Mutating a minibinder against a VapC family toxin

The target is a type II toxin-antitoxin system VapC family toxin from Brevundimonas sp.

Target sequence: MTLSNPPTVYWDSCVWIGHIAQEPDKFPATRYVVRLAGDGQRQIITSTIALAEVVKMKCGDEWVAMAASDQDPFANLLSQEWVTTVVADWDVGMKARDLFRLHMSDGLKKPQDALHLAVAVLENVSEMHTFDNKDLLRLNGKVRRDDGTLLTICTPPVPDLTEGVDADLFADQASA

Starting binder sequence: RRRYLNALLSIKIFNFGDYTIVVVSVKDKDGDEYYLVFVYYYDDDDYYFFFFFFYPSDEFRLR

The two are predicted to dock like this:
Amino acid sequence: MTLSNPPTVYWDSCVWIGHIAQEPDKFPATRYVVRLAGDGQRQIITSTIALAEVVKMKCGDEWVAMAASDQDPFANLLSQEWVTTVVADWDVGMKARDLFRLHMSDGLKKPQDALHLAVAVLENVSEMHTFDNKDLLRLNGKVRRDDGTLLTICTPPVPDLTEGVDADLFADQASA
Amino acid sequence: RRRYLNALLSIKIFNFGDYTIVVVSVKDKDGDEYYLVFVYYYDDDDYYFFFFFFYPSDEFRLR
Repeated sequence: MTLSNPPTVYWDSCVWIGHIAQEPDKFPATRYVVRLAGDGQRQIITSTIALAEVVKMKCGDEWVAMAASDQDPFANLLSQEWVTTVVADWDVGMKARDLFRLHMSDGLKKPQDALHLAVAVLENVSEMHTFDNKDLLRLNGKVRRDDGTLLTICTPPVPDLTEGVDADLFADQASA
Repeated sequence: RRRYLNALLSIKIFNFGDYTIVVVSVKDKDGDEYYLVFVYYYDDDDYYFFFFFFYPSDEFRLR
């Protein structure tokens, strides 16, 4: 059953890349979150900043165009109803500047990270997902939303259920 | 007030040494079209970018 207002999670570019490339240490978590989103249990929030970052993959000295729209896996993911993409406009930029100044002492170093954070704050997301353990993960519990609550910044979750214990011999309910 | 993507119209990438320029053309959910321009300068995995959007559709609003 689809929730009327599912919890929102913000995805930065490294989460998208880990999902698309199916990186072994990231994909189990990103796949799980995508399954939850497709089931209406989460809404993934991202931004047009990710569009600019995900297309910068290098292949030697040539750029690889990821963006033939018919074959662009990222554009296909962003077209899904369970993904909301914020256009990074002036208001996002102004918020990012404020966050950058406020959290430079907490290790916020890159302007693009401040832009992702700004979108997450402005959209009041339930949590921000990232694999950036040098900068963004260190800000967990230090960034305030507008309502004064602290923003959770974490890695995407993994399934905790039966995957380790699904030697469950009763795949069906057995005869009730 | 907040603008949400409806359609990705194009992405164009221009490389000039250590600079990369990405031009993204999008349509938002209100039907307005934008160009977003991102400029990267790479220096040992540190990079610095800004964004810029341009609203091209004045003449398409004639009705």

Every structure and change in binding described here is a model's prediction, not a measurement.

Mutant 1. L5V+I13G+F49R alters three binder residues: Leu5 makes a backbone hydrogen bond with target Thr85, Ile13 rests against target Val55, and Phe49 lies against the target's Ile49, Gln112 and Leu115. Carrying these mutations, the modelled complex appears less stable than the running best, here the starting design. Val5 preserves the Thr85 contacts, but neither Gly13 nor Arg49 holds a steady contact, and binder Tyr47 loses its hydrogen bond to target Glu53. Stripping hydrophobic side chains from two patches probably explains the loss, though their shares cannot be separated.

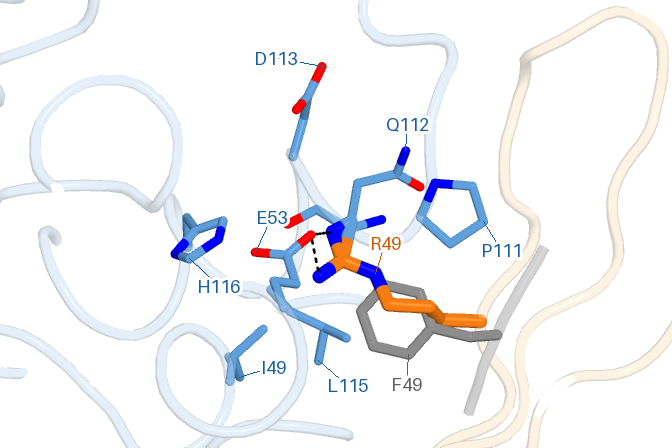
F49R near target Ile49, Gln112 and Leu115, with the old side chain gray, the new one orange and target residues blue. Throughout, dashed lines are the polar contacts of just the one model drawn; some don't hold up in repeat predictions, and the text doesn't count them.

Mutant 2. F54V shrinks a residue in the binder's fourth strand that has no persistent target contact. With this mutation, the complex is predicted to form about as readily as before, so the starting design stays. Val54 meets target Asp89, while binder Tyr40 loses its hydrogen bonds to the backbone of target Ala52 and Glu53. The small gains and losses may cancel.

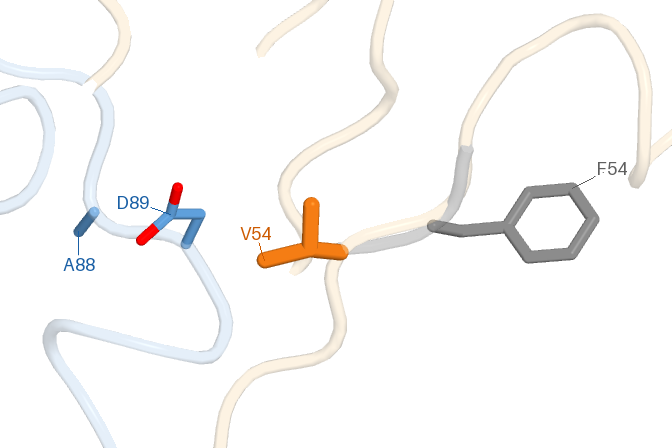
F54V beside target Ala88 and Asp89, with the old binder superimposed on the new pose.

Mutant 3. V24I adds one carbon to a side chain in the binder's second strand that only grazes target Leu51. In the prediction, this mutant outperforms the running best and replaces it. Ile24 settles against both Leu51 and Ala52 on a target helix, although binder Tyr40 gives up its bond to the backbone of target Glu53. Isoleucine likely fills a small hydrophobic gap while keeping the branched shape that suits a strand.

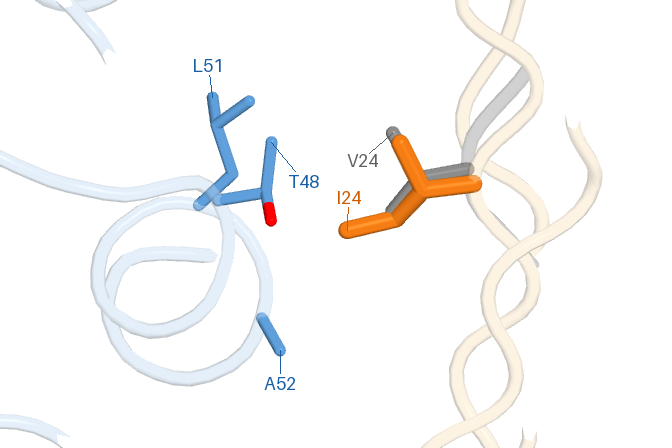
V24I with target Thr48, Leu51 and Ala52.

Mutant 4. R3Q+I11M+Y47V changes three separate sites. Binder Arg3 pairs its backbone with target Val87 and forms a salt bridge with target Asp89, Ile11 brushes target Leu51, and Tyr47 hydrogen-bonds to target Glu53 and touches target Gln112. Carrying this set, the computed complex appears far less stable than the running best. The binder can no longer be placed reliably, so there are no new contacts to interpret. Losing partners for two target carboxylates at once is a plausible cause, but no single mutation can be blamed.

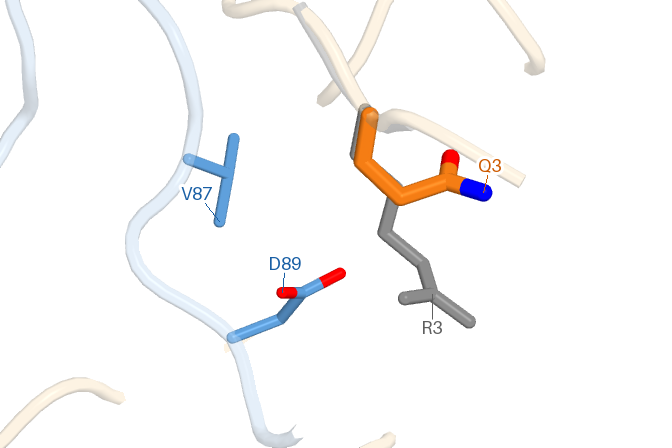
R3Q with target Val87 and Asp89.

Mutant 5. D46E lengthens an acidic residue in a binder loop, where it has no stable contact with the target. If the binder undergoes this mutation, the complex is expected to form less readily, and Asp46 is retained. Glu46 finds no partner either. Binder Thr20 gains contact with target Lys56, but binder Tyr47 and Phe49 lose hydrogen bonds to target Glu53 and Gln112, respectively. The effect looks indirect: aspartate often suits tight turns, and replacing it may shift the strand that follows.

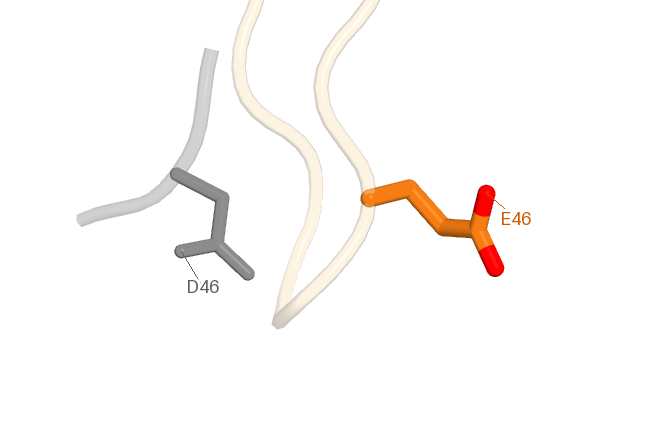
D46E with the old binder superimposed on the new pose and no target residue near enough to be drawn.

Mutant 6. F52M replaces a ring in the binder's fourth strand that lies against target Gly93. This mutant is predicted to outperform the running best, and Met52 is carried forward alongside Ile24. The methionine contacts target Leu115 instead. Its flexible, nonpolar chain probably fits this surface more comfortably than a rigid ring does.

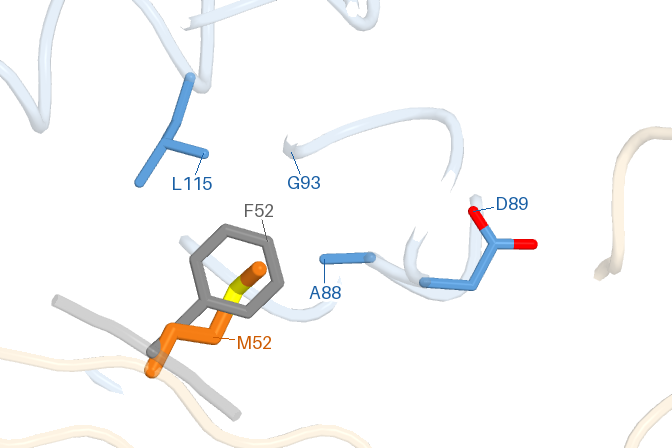
F52M among target Ala88, Asp89, Gly93 and Leu115.

Mutant 7. Y40F removes the hydroxyl from binder Tyr40, a third-strand residue that both touches and hydrogen-bonds to target Glu53. Carrying Y40F, the predicted complex appears less stable than the running best, so the tyrosine stays. Phe40 still lies against Glu53 and also touches target Ala52, but the hydrogen bond is gone. Since only the hydroxyl differs, the likely lesson is that this carboxylate needs a donor as well as a ring beside it.

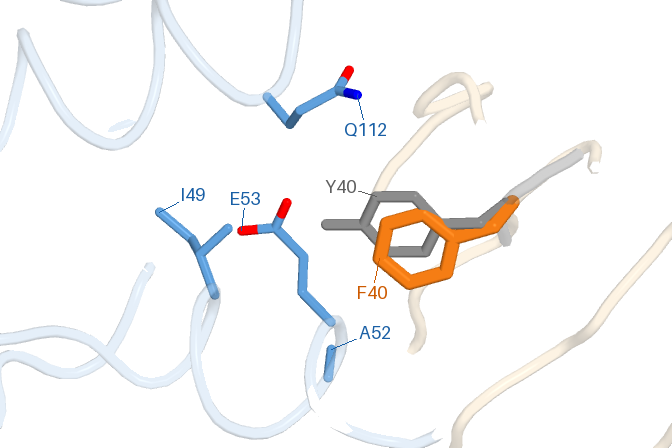
Y40F with target Ile49, Ala52, Glu53 and Gln112.

Mutant 8. K29R exchanges one positive residue for another in a binder loop that makes no lasting target contact. The complex is predicted to form about as readily, and the mutation is not kept. Arg29 just skims target Thr84, presumably too lightly to matter.

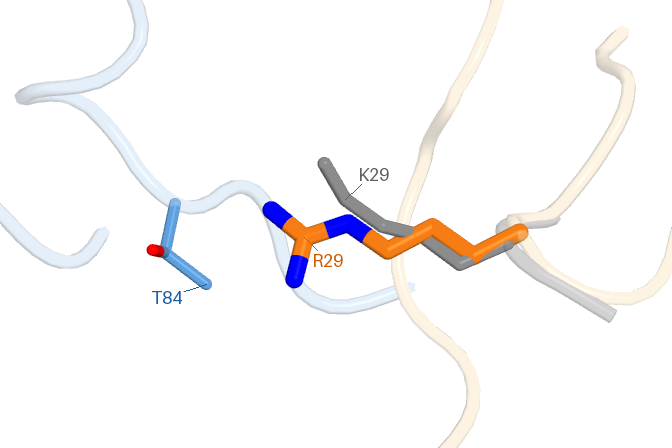
K29R near target Thr84.

Mutant 9. I13F puts a ring in the binder's first strand, where Ile13 contacts target Val55. In the model, this mutant roughly matches the running best, which is unchanged. Phe13 keeps Val55 and reaches target Ala65, while binder Met52 slips away from target Leu115. The site seems to have room for a larger hydrophobic group without any net benefit.

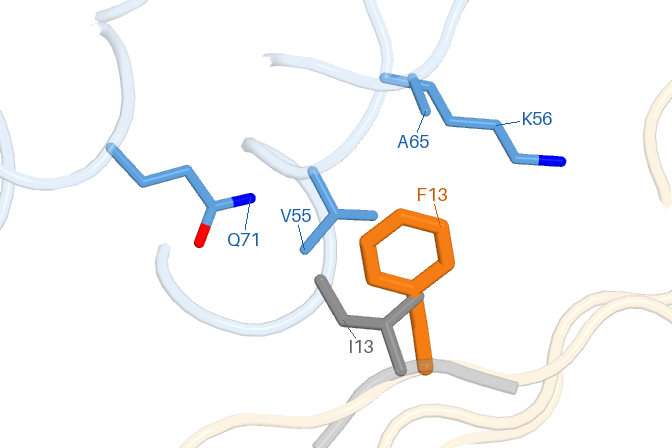
I13F with target Val55, Lys56, Ala65 and Gln71.

Mutant 10. L36M alters a third-strand binder residue that sits against target Thr48 and Val87. Carrying L36M, the computed complex appears as stable as the running best, and Leu36 remains. Met36 touches the same two residues, suggesting that either nonpolar chain covers this patch. Binder Met52 again loses target Leu115 without an evident penalty, so that contact alone may not explain the benefit of F52M.

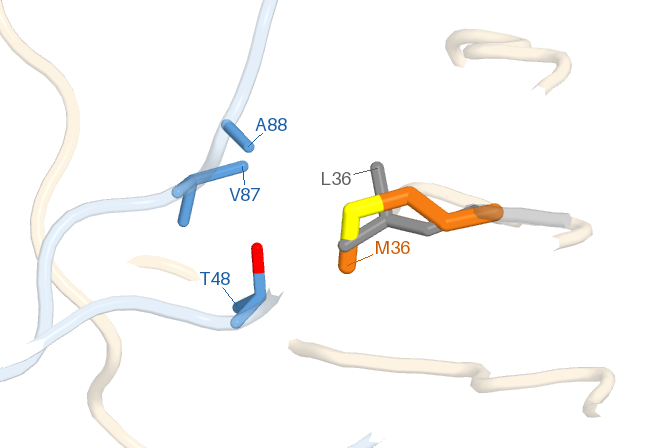
L36M with target Thr48, Val87 and Ala88.

Mutant 11. R1S+S25L+F49L combines three binder positions. Arg1 is in glancing contact with target Asp89 and Asp91, Ser25 has no steady partner, and Phe49 now lies against target Pro111, Gln112 and Leu115, with a backbone hydrogen bond to Gln112. With these mutations, the complex is predicted to form more readily, and all three enter the running best. Neither Ser1 nor Leu25 engages the target. Leu49 gives up Leu115 but keeps its other contacts, while binder Tyr40 gains target Gln112 and binder Tyr48 gains target Lys110. A smaller nonpolar side chain at 49 may let the sheet sit closer, but the gain can only be assigned to the set.

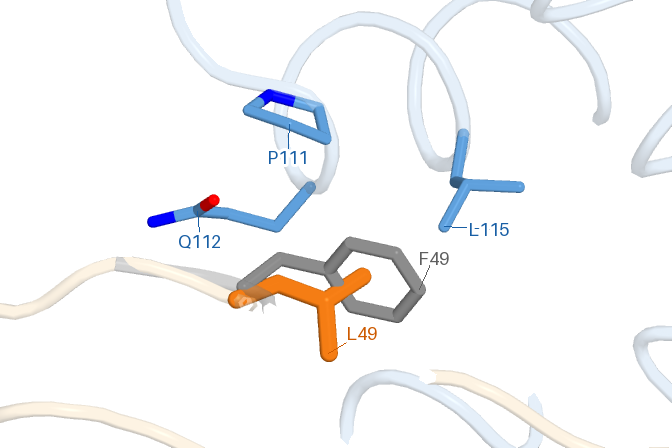
F49L with target Pro111, Gln112 and Leu115.

Mutant 12. Y47E places an acid where binder Tyr47 hydrogen-bonds to target Glu53, lies against it and target Trp63, and bonds through its backbone to target Gln112. This mutant is predicted to underperform the running best and is dropped. Glu47 keeps the backbone bond and forms a salt bridge with target Lys56, but brings its negative charge close to Glu53. Binder Asn15 and Thr20 also lose their hydrogen bonds to Lys56. Repulsion, together with the lost ring and hydroxyl, probably outweighs the new ion pair.

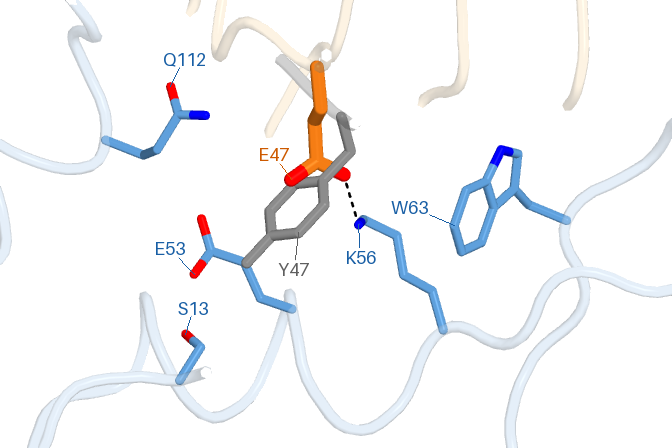
Y47E with target Glu53, Lys56, Trp63 and Gln112.

Mutant 13. K29R returns on the updated binder, where Lys29 still has no regular target partner. The modelled complex appears as stable as the running best, and lysine stays. Arg29 once more only grazes target Thr84, consistent with a position at the fringe of the interface.

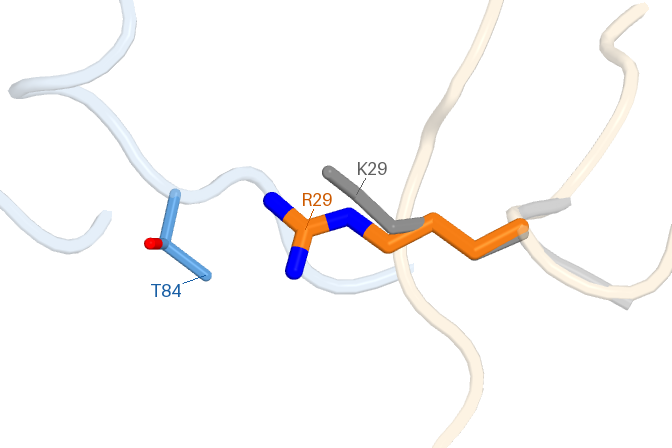
K29R on the updated binder, near target Thr84.

Mutant 14. Y42D+D45G+F54V changes binder Tyr42, which rests against target Lys56 and Trp63; Asp45, which lightly touches target Lys58 and Trp63; and Phe54, which now contacts target Asp89. If the binder undergoes these mutations, the complex is expected to form less readily, so none is kept. Val54 retains Asp89, but Asp42 and Gly45 hold no steady contacts, and binder Asn15 and Thr20 lose their bonds to Lys56. As F54V alone made little difference earlier, suspicion falls on the lost ring at 42, a looser loop at 45, or both.

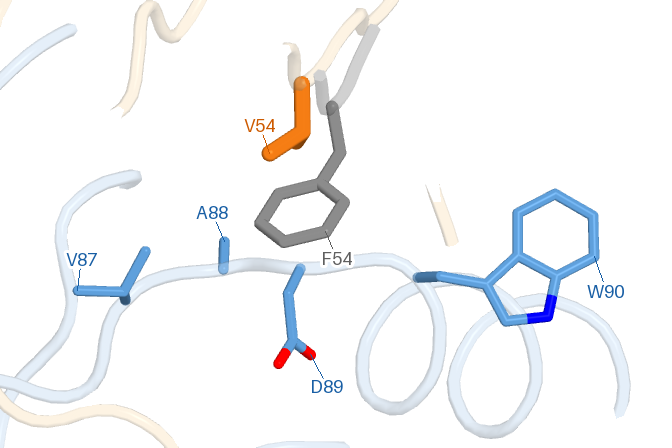
F54V, one of this mutant's three mutations, with target Val87, Ala88, Asp89 and Trp90.

Mutant 15. F54V is now tested alone on the same binder, replacing the ring that touches target Asp89. Its predicted binding matches the running best, which keeps Phe54. Val54 contacts target Trp90 instead, and binder Asp46 gains a close contact with target Lys110. Position 54 seems tolerant, which supports attributing the previous loss to the mutations at 42 and 45.

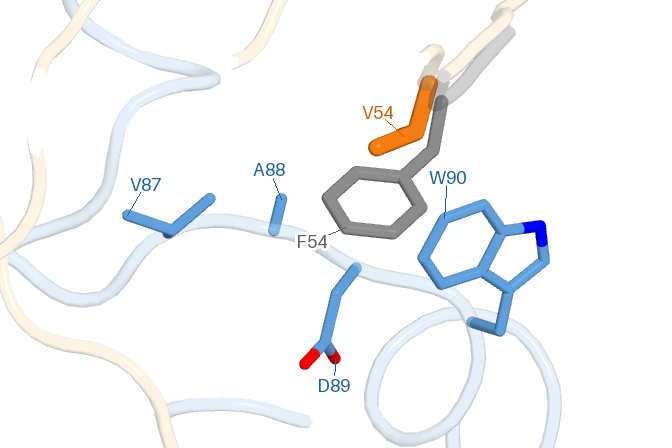
F54V alone, with target Val87, Ala88, Asp89 and Trp90.

Mutant 16. F16Y adds a hydroxyl to a first-strand binder residue that has no sustained target contact. Carrying F16Y, the predicted complex appears as stable as the running best, and the mutation is left out. Tyr16 does not engage the target either, so its hydroxyl presumably has nothing to contribute.

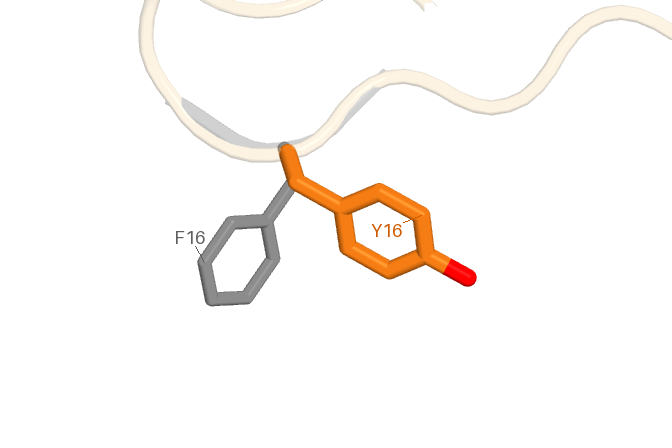
F16Y, with no target residue close enough to be drawn.

Mutant 17. V22L enlarges a second-strand binder residue that contacts target Ala52. The complex is predicted to form about as readily, so Val22 stays. Leu22 reaches target Val55 as well as Ala52, and binder Phe54 picks up target Val87. The contacts do not explain why this extra coverage brings no gain.

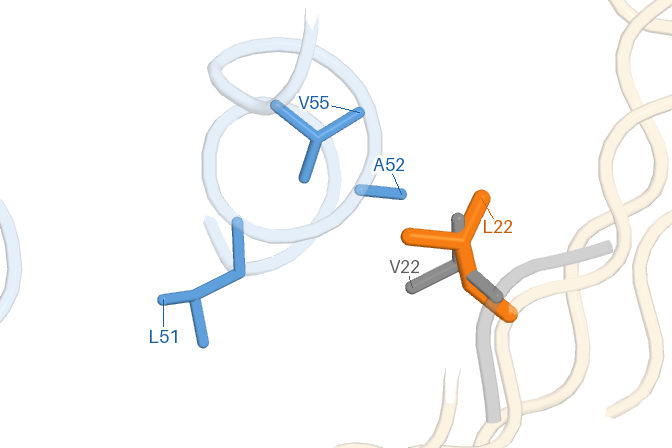
V22L with target Leu51, Ala52 and Val55.

The best design overall is mutant 11, which carries R1S+V24I+S25L+F49L+F52M. It is predicted to bind far better than the starting design, and its interface is modelled with confidence.

Final binder sequence: SRRYLNALLSIKIFNFGDYTIVVILVKDKDGDEYYLVFVYYYDDDDYYLFFMFFYPSDEFRLR

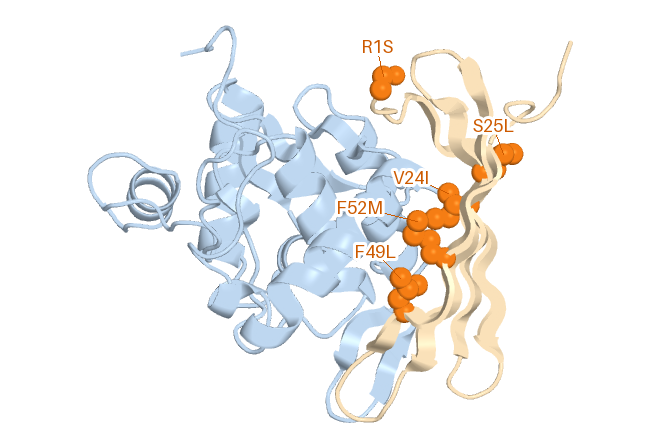
The final complex, with the target pale blue, the binder pale orange and side chains that differ from the start shown as orange spheres.

The predictions favor a binder that lays nonpolar side chains over the target's Thr48, Ile49, Leu51, Ala52 and Val55. Binder Leu8, Ile13, Val22, Ile24, Leu36 and Phe38 do this work. Isoleucine is preferred to valine at 24, whereas the alternatives tried singly at 13, 22 and 36 add nothing. Near target Pro111, Gln112 and Leu115, the favored design has leucine at 49 and methionine at 52, although only the methionine was tested alone.

Target Glu53 appears to want hydrogen-bond donors, supplied by binder Tyr40 and Tyr47. Beside them, binder Tyr42 covers target Lys56 and Trp63, binder Asn15 and Thr20 bond to Lys56, and binder Asp46 forms a salt bridge with target Lys110. At the other end of the interface, binder Arg3 and Leu5 pair their backbones with target Val87 and Thr85, Arg2 and Tyr4 engage target Glu123, and Arg3 bridges to target Asp89. These N-terminal contacts persist from start to finish, though none was probed in isolation.

The predictions argue against removing the hydroxyl at binder position 40, putting an acid at 47 or lengthening Asp46. With less certainty, because the mutations came in sets, they also disfavor glycine at 13 or 45, arginine at 49, aspartate at 42, and giving up Arg3 and Tyr47 together. Binder positions 16, 29 and 54 tolerate the substitutions tried but offer no predicted gain.